# Sixteen steps of side-chain replacement on an antibody Fv against a molybdopterin synthase sulfur carrier subunit

The starting design is an antibody Fv that sits against the molybdopterin synthase sulfur carrier subunit of an unclassified Euryarchaeota organism, mostly through its light chain.

Target sequence, possibly one domain of the protein: MGDAVKAWKISILAFGPLREHIGKEKIELSIVTKTTVMDVIKQFNLEKWVELGLKAAIDGNICSLNSILHDGAEIALLPPVSGG

Starting design: VH: EVQLQESGPSLVKPSQTLSLTCSVTGDSVTSGRRSWIRKFPGNKLEYMGYISPDGSTYYHPSLKSRISITRDTSKNQYYLQLNSVTTEDTATYYCARGGFEYWGQGTSVTVSS VL: DIVLTQSPATLSVTPGDSVSLSCRASQSVFLLLHWYQQKSHESPRLLIKYATVRLSGIPSRFSGSGSGTDFTLSINSVETEDFGMYFCQQSMSQNKTFGGGTKLEIK

Structure prediction before any mutation:
């Protein structure tokens, strides 16, 4: 019997049109270690929003989309603002 | 349940180093960002800095020359050192986690000769 | 630093009144604006994160609105336990800042 790799759990908060795209305001997701914010964005097919200036926060703090997540992290996906 | 508790001296003389401890129970001190925040007389809150899960630190620019935030994972504690204190460092000091959803109860520190 | 200006400094009301507290940022903080309550001899309590998201256990009479530079905390039908200080805080920059606070007091 082998030990399974422990899956991390995260939550995702989505706002405005991102909430409509995902269909929920809050989602729980299982991830593996070294998962980035960008990996989550790709999983939900939100890449076009990155081109438009999507911002993200981890645990209330603005972050790079390349930031690595941690177990229990809360990601906020923030819609772009006109003119950046 | 997650709990944070500040401890340390309530009175420190000018020019000395203020040293405070945050004792963490209910989770690991390496789980999430660990911050220090202080409240001055007159209700002004100042973010002092943090230590991240990976051990990296950030310090408020006005404190950068005097502040150190460290941790001891074996004791599940993290620490504030503030060097060369003056009476303007008199405040209530709080430890806080993450996006500040958890706060310690605060410890009052007076800097006086 | 991003300056947060809260108004009014003091708001005197009777329980049952509805109130709005203002926080204005010196530059855009998007939705990275958070609201705290601090009662006498207590630690701050996070009420609202990301301008509009109420934390679990916070009564529904509290709500937040705004984005960019102008933000409002609303309390519908103030209760006696609501009196105290209210602070806004931004996390758009690493150098997080707090507003100067609004004191909500009984008339």
């Amino acid at each position: 019997m082998g030990d399974a790799v422990k899956a991390w759990k995260i939550s995702i908060l989505a706002f405005g049109p991102l909430r409509e795209h995902i269909g929920k305001e809050k989602i729980e997701l299982s991830i593996v270690t070294k998962t980035t914010v960008m990996d989550v964005i790709k999983q939900f097919n939100l890449e076009k929003w990155v081109e438009l200036g999507l911002k993200a926060a981890i645990d209330g703090n603005i972050c790079s989309l390349n930031s690595i997540l941690h177990d229990g992290a809360e990601i906020a996906l923030l819609p772009p603002v006109s003119g950046g | 349940e997650v709990q944070l508790q500040e401890s340390g001296p309530s009175l420190v003389k000018p020019s000395q180093t203020l040293s405070l401890t945050c004792s963490v129970t209910g989770d690991s001190v390496t789980s999430g960002r660990r911050s220090w925040i202080r409240k001055f007389p007159g209700n002004k809150l100042e973010y002092m800095g943090y230590i991240s899960p990976d051990g990296s630190t950030y310090y408020h620019p006005s404190l950068k020359s005097r502040i150190s935030i460290t941790r001891d994972t074996s004791k599940n504690q993290y620490y504030l050192q503030l060097n060369s204190v003056t009476t303007e460092d008199t405040a209530t000091y709080y430890c806080a986690r993450g996006g500040f959803e958890y706060w310690g109860q605060g410890t009052s520190v007076t800097v006086s000769s | 630093d991003i300056v947060l200006t809260q108004s009014p400094a003091t708001l005197s009301v009777t329980p049952g009144d509805s109130v709005s507290l203002s926080c204005r940022a010196s530059q855009s903080v998007f939705l990275l604006l958070h609201w705290y309550q601090q009662k006498s001899h207590e630690s701050p309590r996070l009420l609202i994160k990301y301008a509009t998201v109420r934390l679990s256990g916070i009564p529904s009479r509290f709500s937040g609105s705004g984005s960019g530079t102008d933000f409002t905390l609303s309390i519908n039908s103030v209760e006696t336990e609501d009196f105290g200080m209210y602070f806004c805080q931004q996390s758009m920059s690493q150098n997080k800042t707090f507003g100067g606070g609004t004191k909500l007091e009984i008339k």

Numbering runs sequentially along each chain, without an antibody scheme. Nothing here is measured in a lab: the structures and the effects of the replacements are all computed.

Light L31, L32, Y50 and V53 cover a largely hydrophobic patch that includes the target's strand residues L13, F15, A57, A76 and L78. Beside it, a target loop running from D59 to I62 takes hydrogen bonds from heavy R33 and G99 and from light Y50, S91 and K96. Light K49 forms a salt bridge with target E74, while light F30 and M92 lean on target K55.

Each step is compared with the baseline, meaning the best design up to that point.

## Step 1: light Y50V

With light Y50V in CDR-L2, predicted binding is weaker. The tyrosine lies across target L13, F15, A57, G60 and A76 and hydrogen bonds to the G60 backbone. Valine keeps only the F15 contact.

Heavy S31 and G32 gain hydrogen bonds to target D71 and H70, and light L32 reaches target A57, but these don't make up the loss. Valine is probably too short to cover the patch, and it has no hydroxyl to offer the loop. The baseline stays.

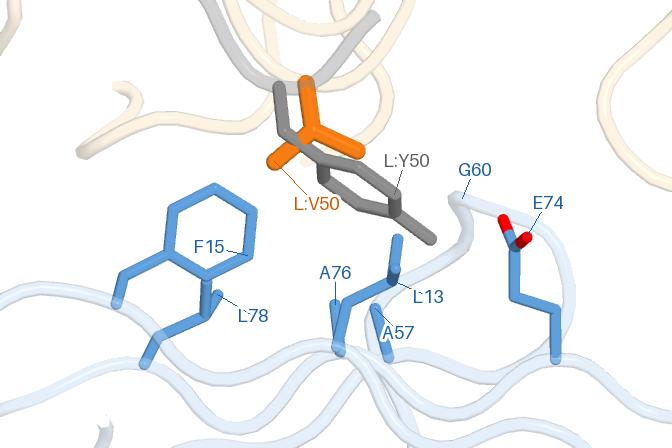
Light Y50V near target L13, F15, A57, G60, E74, A76 and L78, with the old side chain gray, the new one orange and target residues blue. Throughout, dashed lines are the polar contacts of just the one model drawn; the discussion ignores those that don't recur across predictions.

## Step 2: heavy R33T

Heavy R33T in CDR-H1 is predicted to be harmless. Arginine rests against target N61 and hydrogen bonds to it, whereas threonine only grazes target D59. The arginine's bond seems to be worth little, perhaps because a flexible side chain bonds about as well to water. With no gain, the replacement isn't kept.

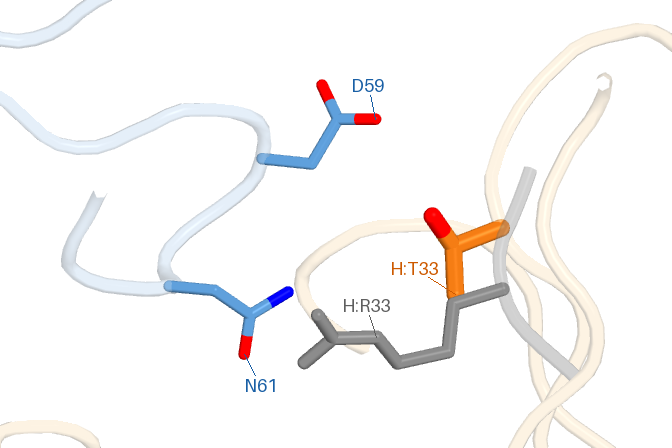
Heavy R33T with target D59 and N61.

## Step 3: light L32K

Light L32K in CDR-L1 is expected to give a much weaker binder. Leucine nestles against target I62 and L78, and with lysine the Fv has no reliable modelled placement. The likely problem is a charge stripped of water between hydrophobic side chains. Leucine stays.

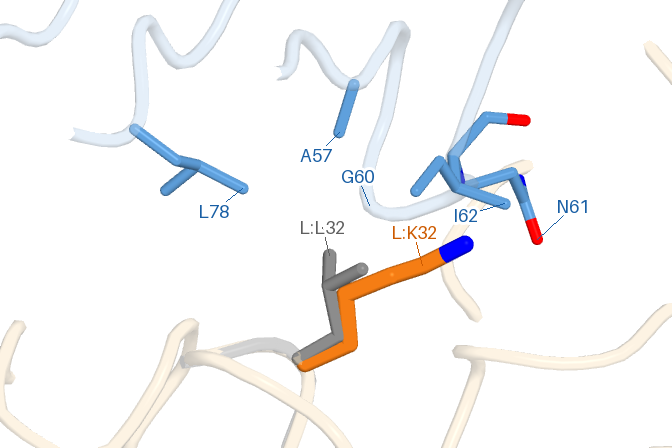
Light L32K laid onto the earlier design's pose, with target A57, G60, N61, I62 and L78.

## Step 4: heavy R33S and light M92Y

Combining heavy R33S with light M92Y leaves predicted binding essentially unchanged. Serine gives up the arginine's hold on target N61. In CDR-L3, tyrosine keeps the methionine's contact with target K55 and adds one with I62.

A small loss and gain could be cancelling, although step 2 already suggests that the arginine is dispensable. Neither replacement is carried forward.

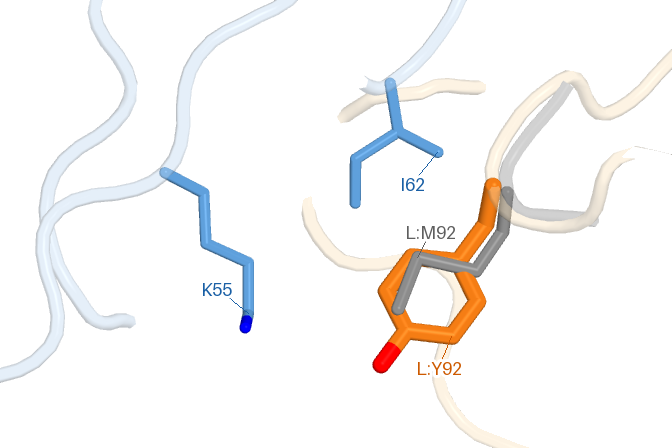
Light M92Y with target K55 and I62.

## Step 5: light T52V

Light T52V in CDR-L2 makes no real difference to the modelled interaction. Threonine and valine have nearly the same shape, and both just brush target F15. Trading a hydroxyl for a methyl probably buries too little here to matter, so the baseline stands.

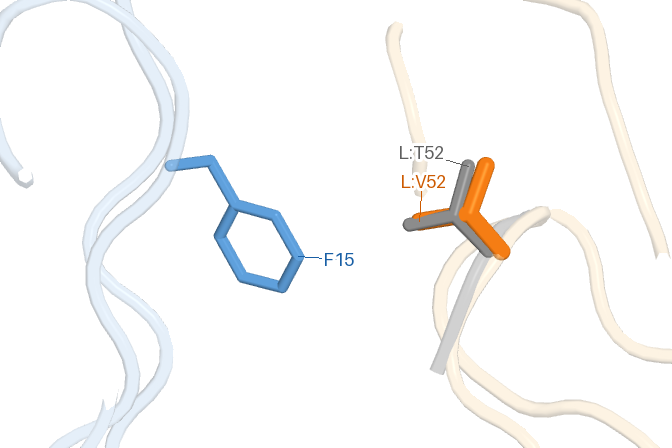
Light T52V with target F15.

## Step 6: heavy R33G and light S91N

The modelled interaction gets weaker with heavy R33G plus light S91N. Glycine loses the contact with target N61. In CDR-L3, asparagine keeps the serine's hydrogen bond to the target G60 backbone, sits against G60 and N61, and adds hydrogen bonds to N61 and, through its own backbone, to I62.

Those additions look attractive, but heavy E101 now lies close to target E74, pairing two negative charges. That repulsion could explain the result, as could a looser CDR-H1 or crowding by asparagine. The causes can't be separated, and both replacements are dropped.

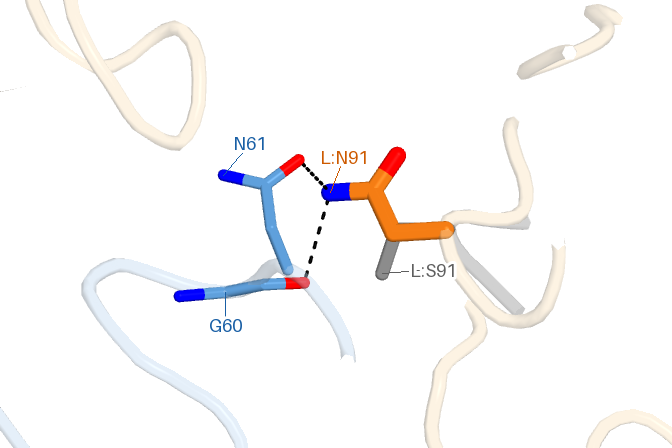
Light S91N with target G60 and N61.

## Step 7: heavy G98A and light K49G

Together, heavy G98A and light K49G are predicted to be very harmful. In the baseline, the CDR-H3 glycine skims target D59 and N61, and the framework lysine pairs with target E74. The variant has no dependable pose to inspect.

Removing the lysine would leave E74 without its partner, while alanine adds bulk near the target loop. This step alone can't assign the blame, and the pair is discarded.

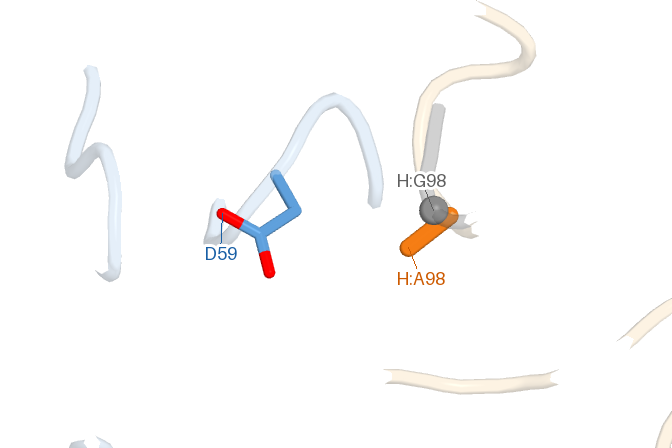
Heavy G98A laid onto the earlier design's pose, with target D59.

## Step 8: light L31V

After light L31V in CDR-L1, predicted binding is about the same. Leucine touches target F15 and L78, and the shorter valine reaches only F15. The position apparently tolerates a smaller hydrophobic residue, perhaps because light L32 also covers target L78. The baseline keeps leucine.

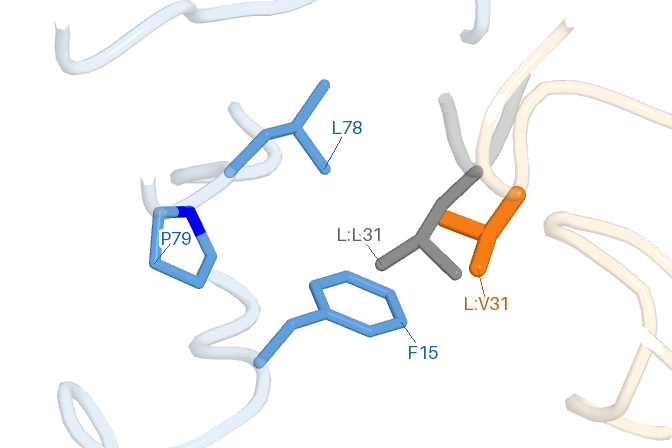
Light L31V with target F15, L78 and P79.

## Step 9: heavy R33G and light Y50T

With heavy R33G and light Y50T, predicted binding is sharply reduced. The pair removes the arginine at target N61 and the ring covering the strand patch, and no convincing complex emerges.

Threonine has a hydroxyl but can't hold it as far out as tyrosine does. Given step 1, the lost ring is a plausible cause, though the glycine may contribute. Neither is kept.

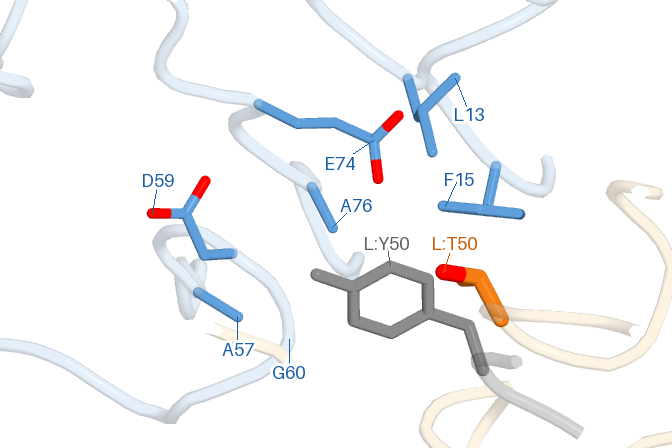
Light Y50T with target L13, F15, A57, D59, G60, E74 and A76.

## Step 10: light Y50R and light S91N

The design carrying light Y50R and S91N is expected to be a far weaker binder. Both original side chains hydrogen bond to the target G60 backbone, and with both replaced, the Fv's position becomes uncertain. Arginine would also bring charge onto the hydrophobic patch. Their separate effects are unknown from this pair, and the baseline remains.

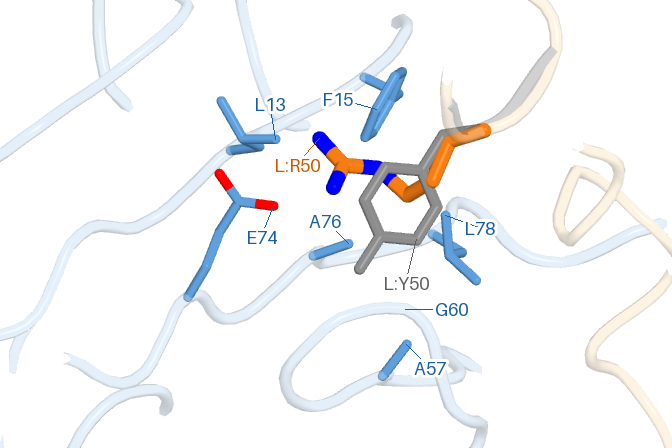
Light Y50R laid onto the earlier design's pose, with target L13, F15, A57, G60, E74, A76 and L78.

## Step 11: heavy G32Y

Heavy G32Y in CDR-H1 is predicted to be helpful. Glycine makes no consistent contact, whereas tyrosine settles against target D59 and H70 and hydrogen bonds to the G72 backbone.

The ring seems to fill unused space between two target loops, with its polar tip meeting the main chain. Because this is the only replacement, it earns the credit, and the variant becomes the baseline.

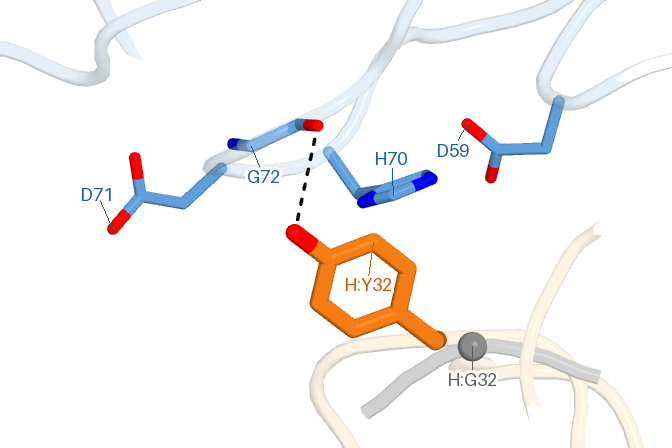
Heavy G32Y with target D59, H70, D71 and G72.

## Step 12: heavy G98A and light F30N

Predicted binding is improved by heavy G98A together with light F30N. Alanine turns the glycine's glancing contact into firmer packing against target D59. In CDR-L1, phenylalanine lies against target K55 and V81, while asparagine instead meets L78 and hydrogen bonds to the P79 backbone. Light Y50 loses its contact with target A57.

The gain could come from the snugger methyl, the new hydrogen bond or both. Alanine's presence in an improved design also makes light K49G the likelier culprit in step 7, although the background differs. Both replacements join the baseline.

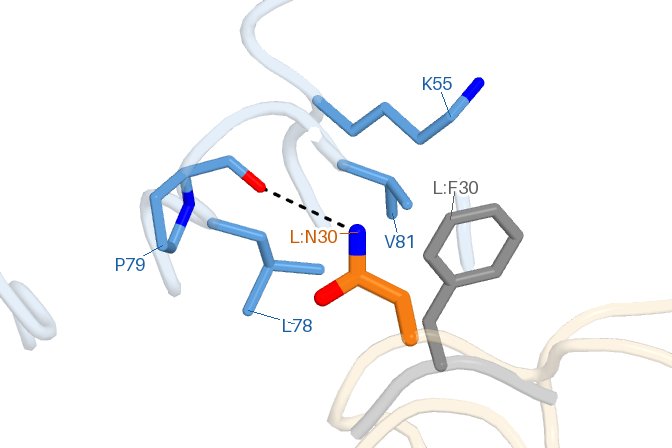
Light F30N with target K55, L78, P79 and V81.

## Step 13: light S28G and light Y50R

Light S28G with light Y50R makes the modelled interaction much weaker. The CDR-L1 serine only fringes target V81, while the tyrosine still covers L13, F15, G60 and A76. The variant can't be placed with any certainty. Losing the tyrosine looks like the larger disturbance, but glycine could also loosen its loop. Both are left behind.

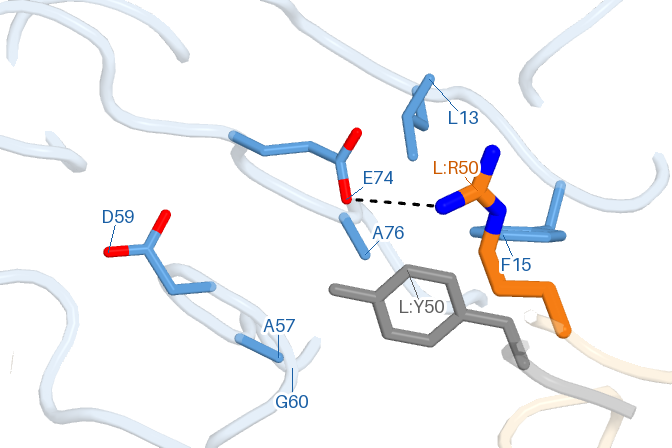
Light Y50R with target L13, F15, A57, D59, G60, E74 and A76.

## Step 14: light V53I

Light V53I in CDR-L2 is predicted to be harmless. Valine and isoleucine both rest on target F15, and the extra carbon finds no new partner. Valine appears to be large enough already, and it stays.

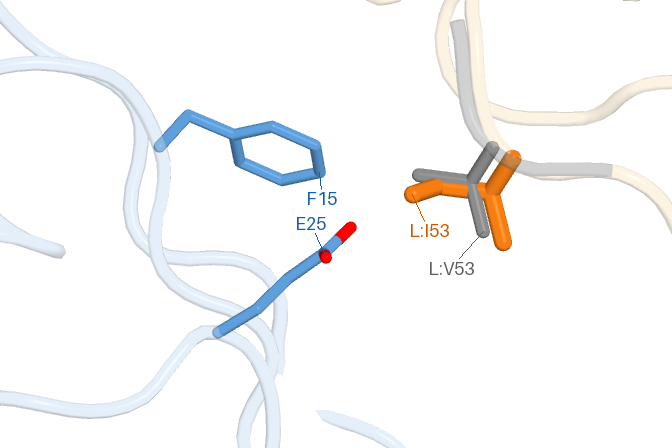
Light V53I with target F15 and E25.

## Step 15: light Y50R

With light Y50R alone, predicted binding is greatly reduced. The tyrosine's packing and its bond to the target G60 backbone give way to a complex with no settled arrangement.

This isolates the arginine, which could therefore account for steps 10 and 13 without help from its partners. It has length and can donate hydrogen bonds, but a flexible, charged chain is probably a poor substitute for a flat ring on this patch. Tyrosine is retained.

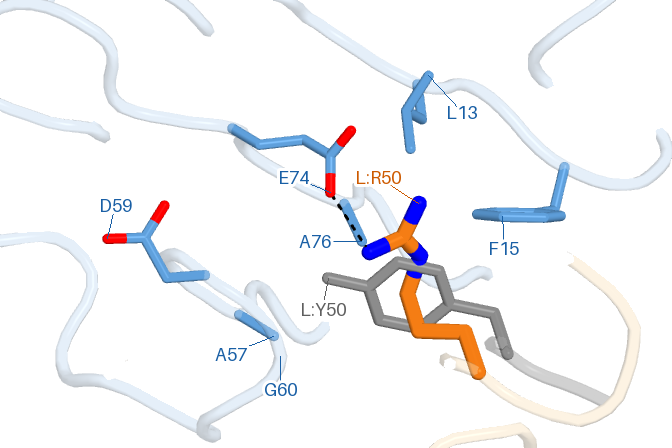
Light Y50R with target L13, F15, A57, D59, G60, E74 and A76.

## Step 16: light S93T and light K96L

Light S93T plus light K96L, both in CDR-L3, is expected to give a stronger binder. Serine has no regular contact, and threonine just reaches target I62. Leucine gives up the lysine's hydrogen bond to target N61 and only grazes that residue.

Elsewhere, heavy R33 also loses its bond to target N61, and light S91 now packs against it. The heavy S31 backbone bonds to target H70, and heavy Y32 shows its bond to the G72 backbone again.

The replaced residues' own contacts don't explain the gain. Removing a partly buried charge may let the neighbouring loops settle, but neither replacement is tested alone. Both are kept.

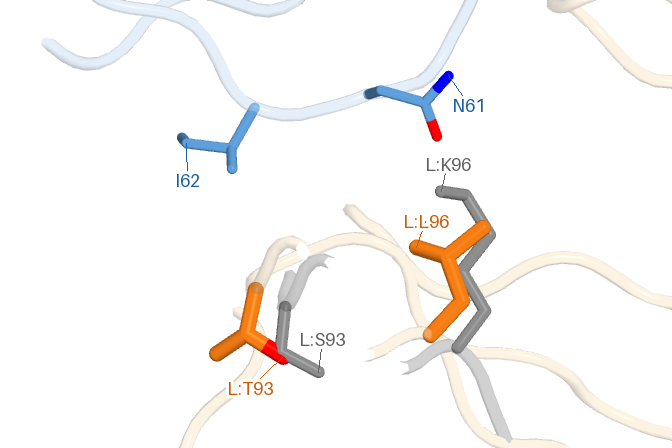
Light K96L and S93T with target N61 and I62.

## The resulting design

The best design overall comes from step 16 and carries heavy G32Y and G98A with light F30N, S93T and K96L. Its predicted binding is much stronger than the starting design's, and its interface is modelled with confidence.

Final design: VH: EVQLQESGPSLVKPSQTLSLTCSVTGDSVTSYRRSWIRKFPGNKLEYMGYISPDGSTYYHPSLKSRISITRDTSKNQYYLQLNSVTTEDTATYYCARAGFEYWGQGTSVTVSS VL: DIVLTQSPATLSVTPGDSVSLSCRASQSVNLLLHWYQQKSHESPRLLIKYATVRLSGIPSRFSGSGSGTDFTLSINSVETEDFGMYFCQQSMTQNLTFGGGTKLEIK

In this complex, light Y50 also hydrogen bonds to target E74, light H34 bonds to the target G60 backbone, and light S91 makes a backbone-to-backbone bond with target I62.

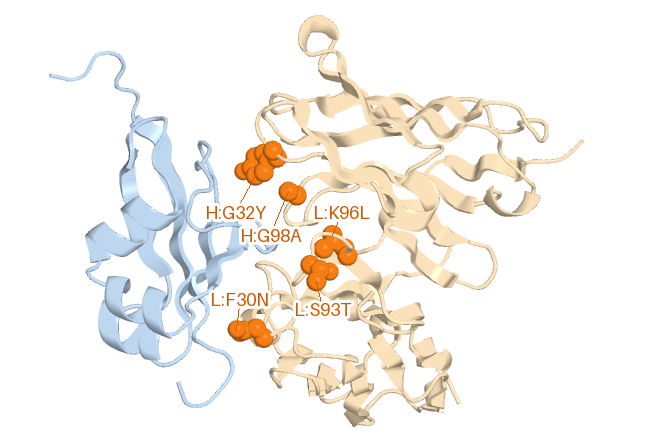
The whole final complex, with the target pale blue, the binder pale orange and side chains that differ from the start shown as orange spheres.

## What this target wants from a binder

The predictions favor uncharged, mostly hydrophobic cover over target L13, F15, I62, A76 and L78. The best-supported choices are tyrosine at light 50, which combines a broad ring with a bond to the target loop, and leucine at light 32. Light 31 and 53 accept modest changes in hydrophobic size.

Around that patch, they favor hydrogen bonds to the target's backbone. Tyrosine at heavy 32, reaching target G72, is the clearest gain. Heavy G99 meets target D59, light S91 meets G60, and light N30 meets P79. Light N30, T93 and L96 and heavy A98 are supported only in the pairs in which they appear. Light K49 is probably worth keeping opposite target E74, whereas the bonds from heavy R33 and light K96 to target N61 look expendable.

The predictions argue against a positive charge at light 32 or 50, against shrinking light 50 and, more tentatively, against bringing an acidic side chain near target E74.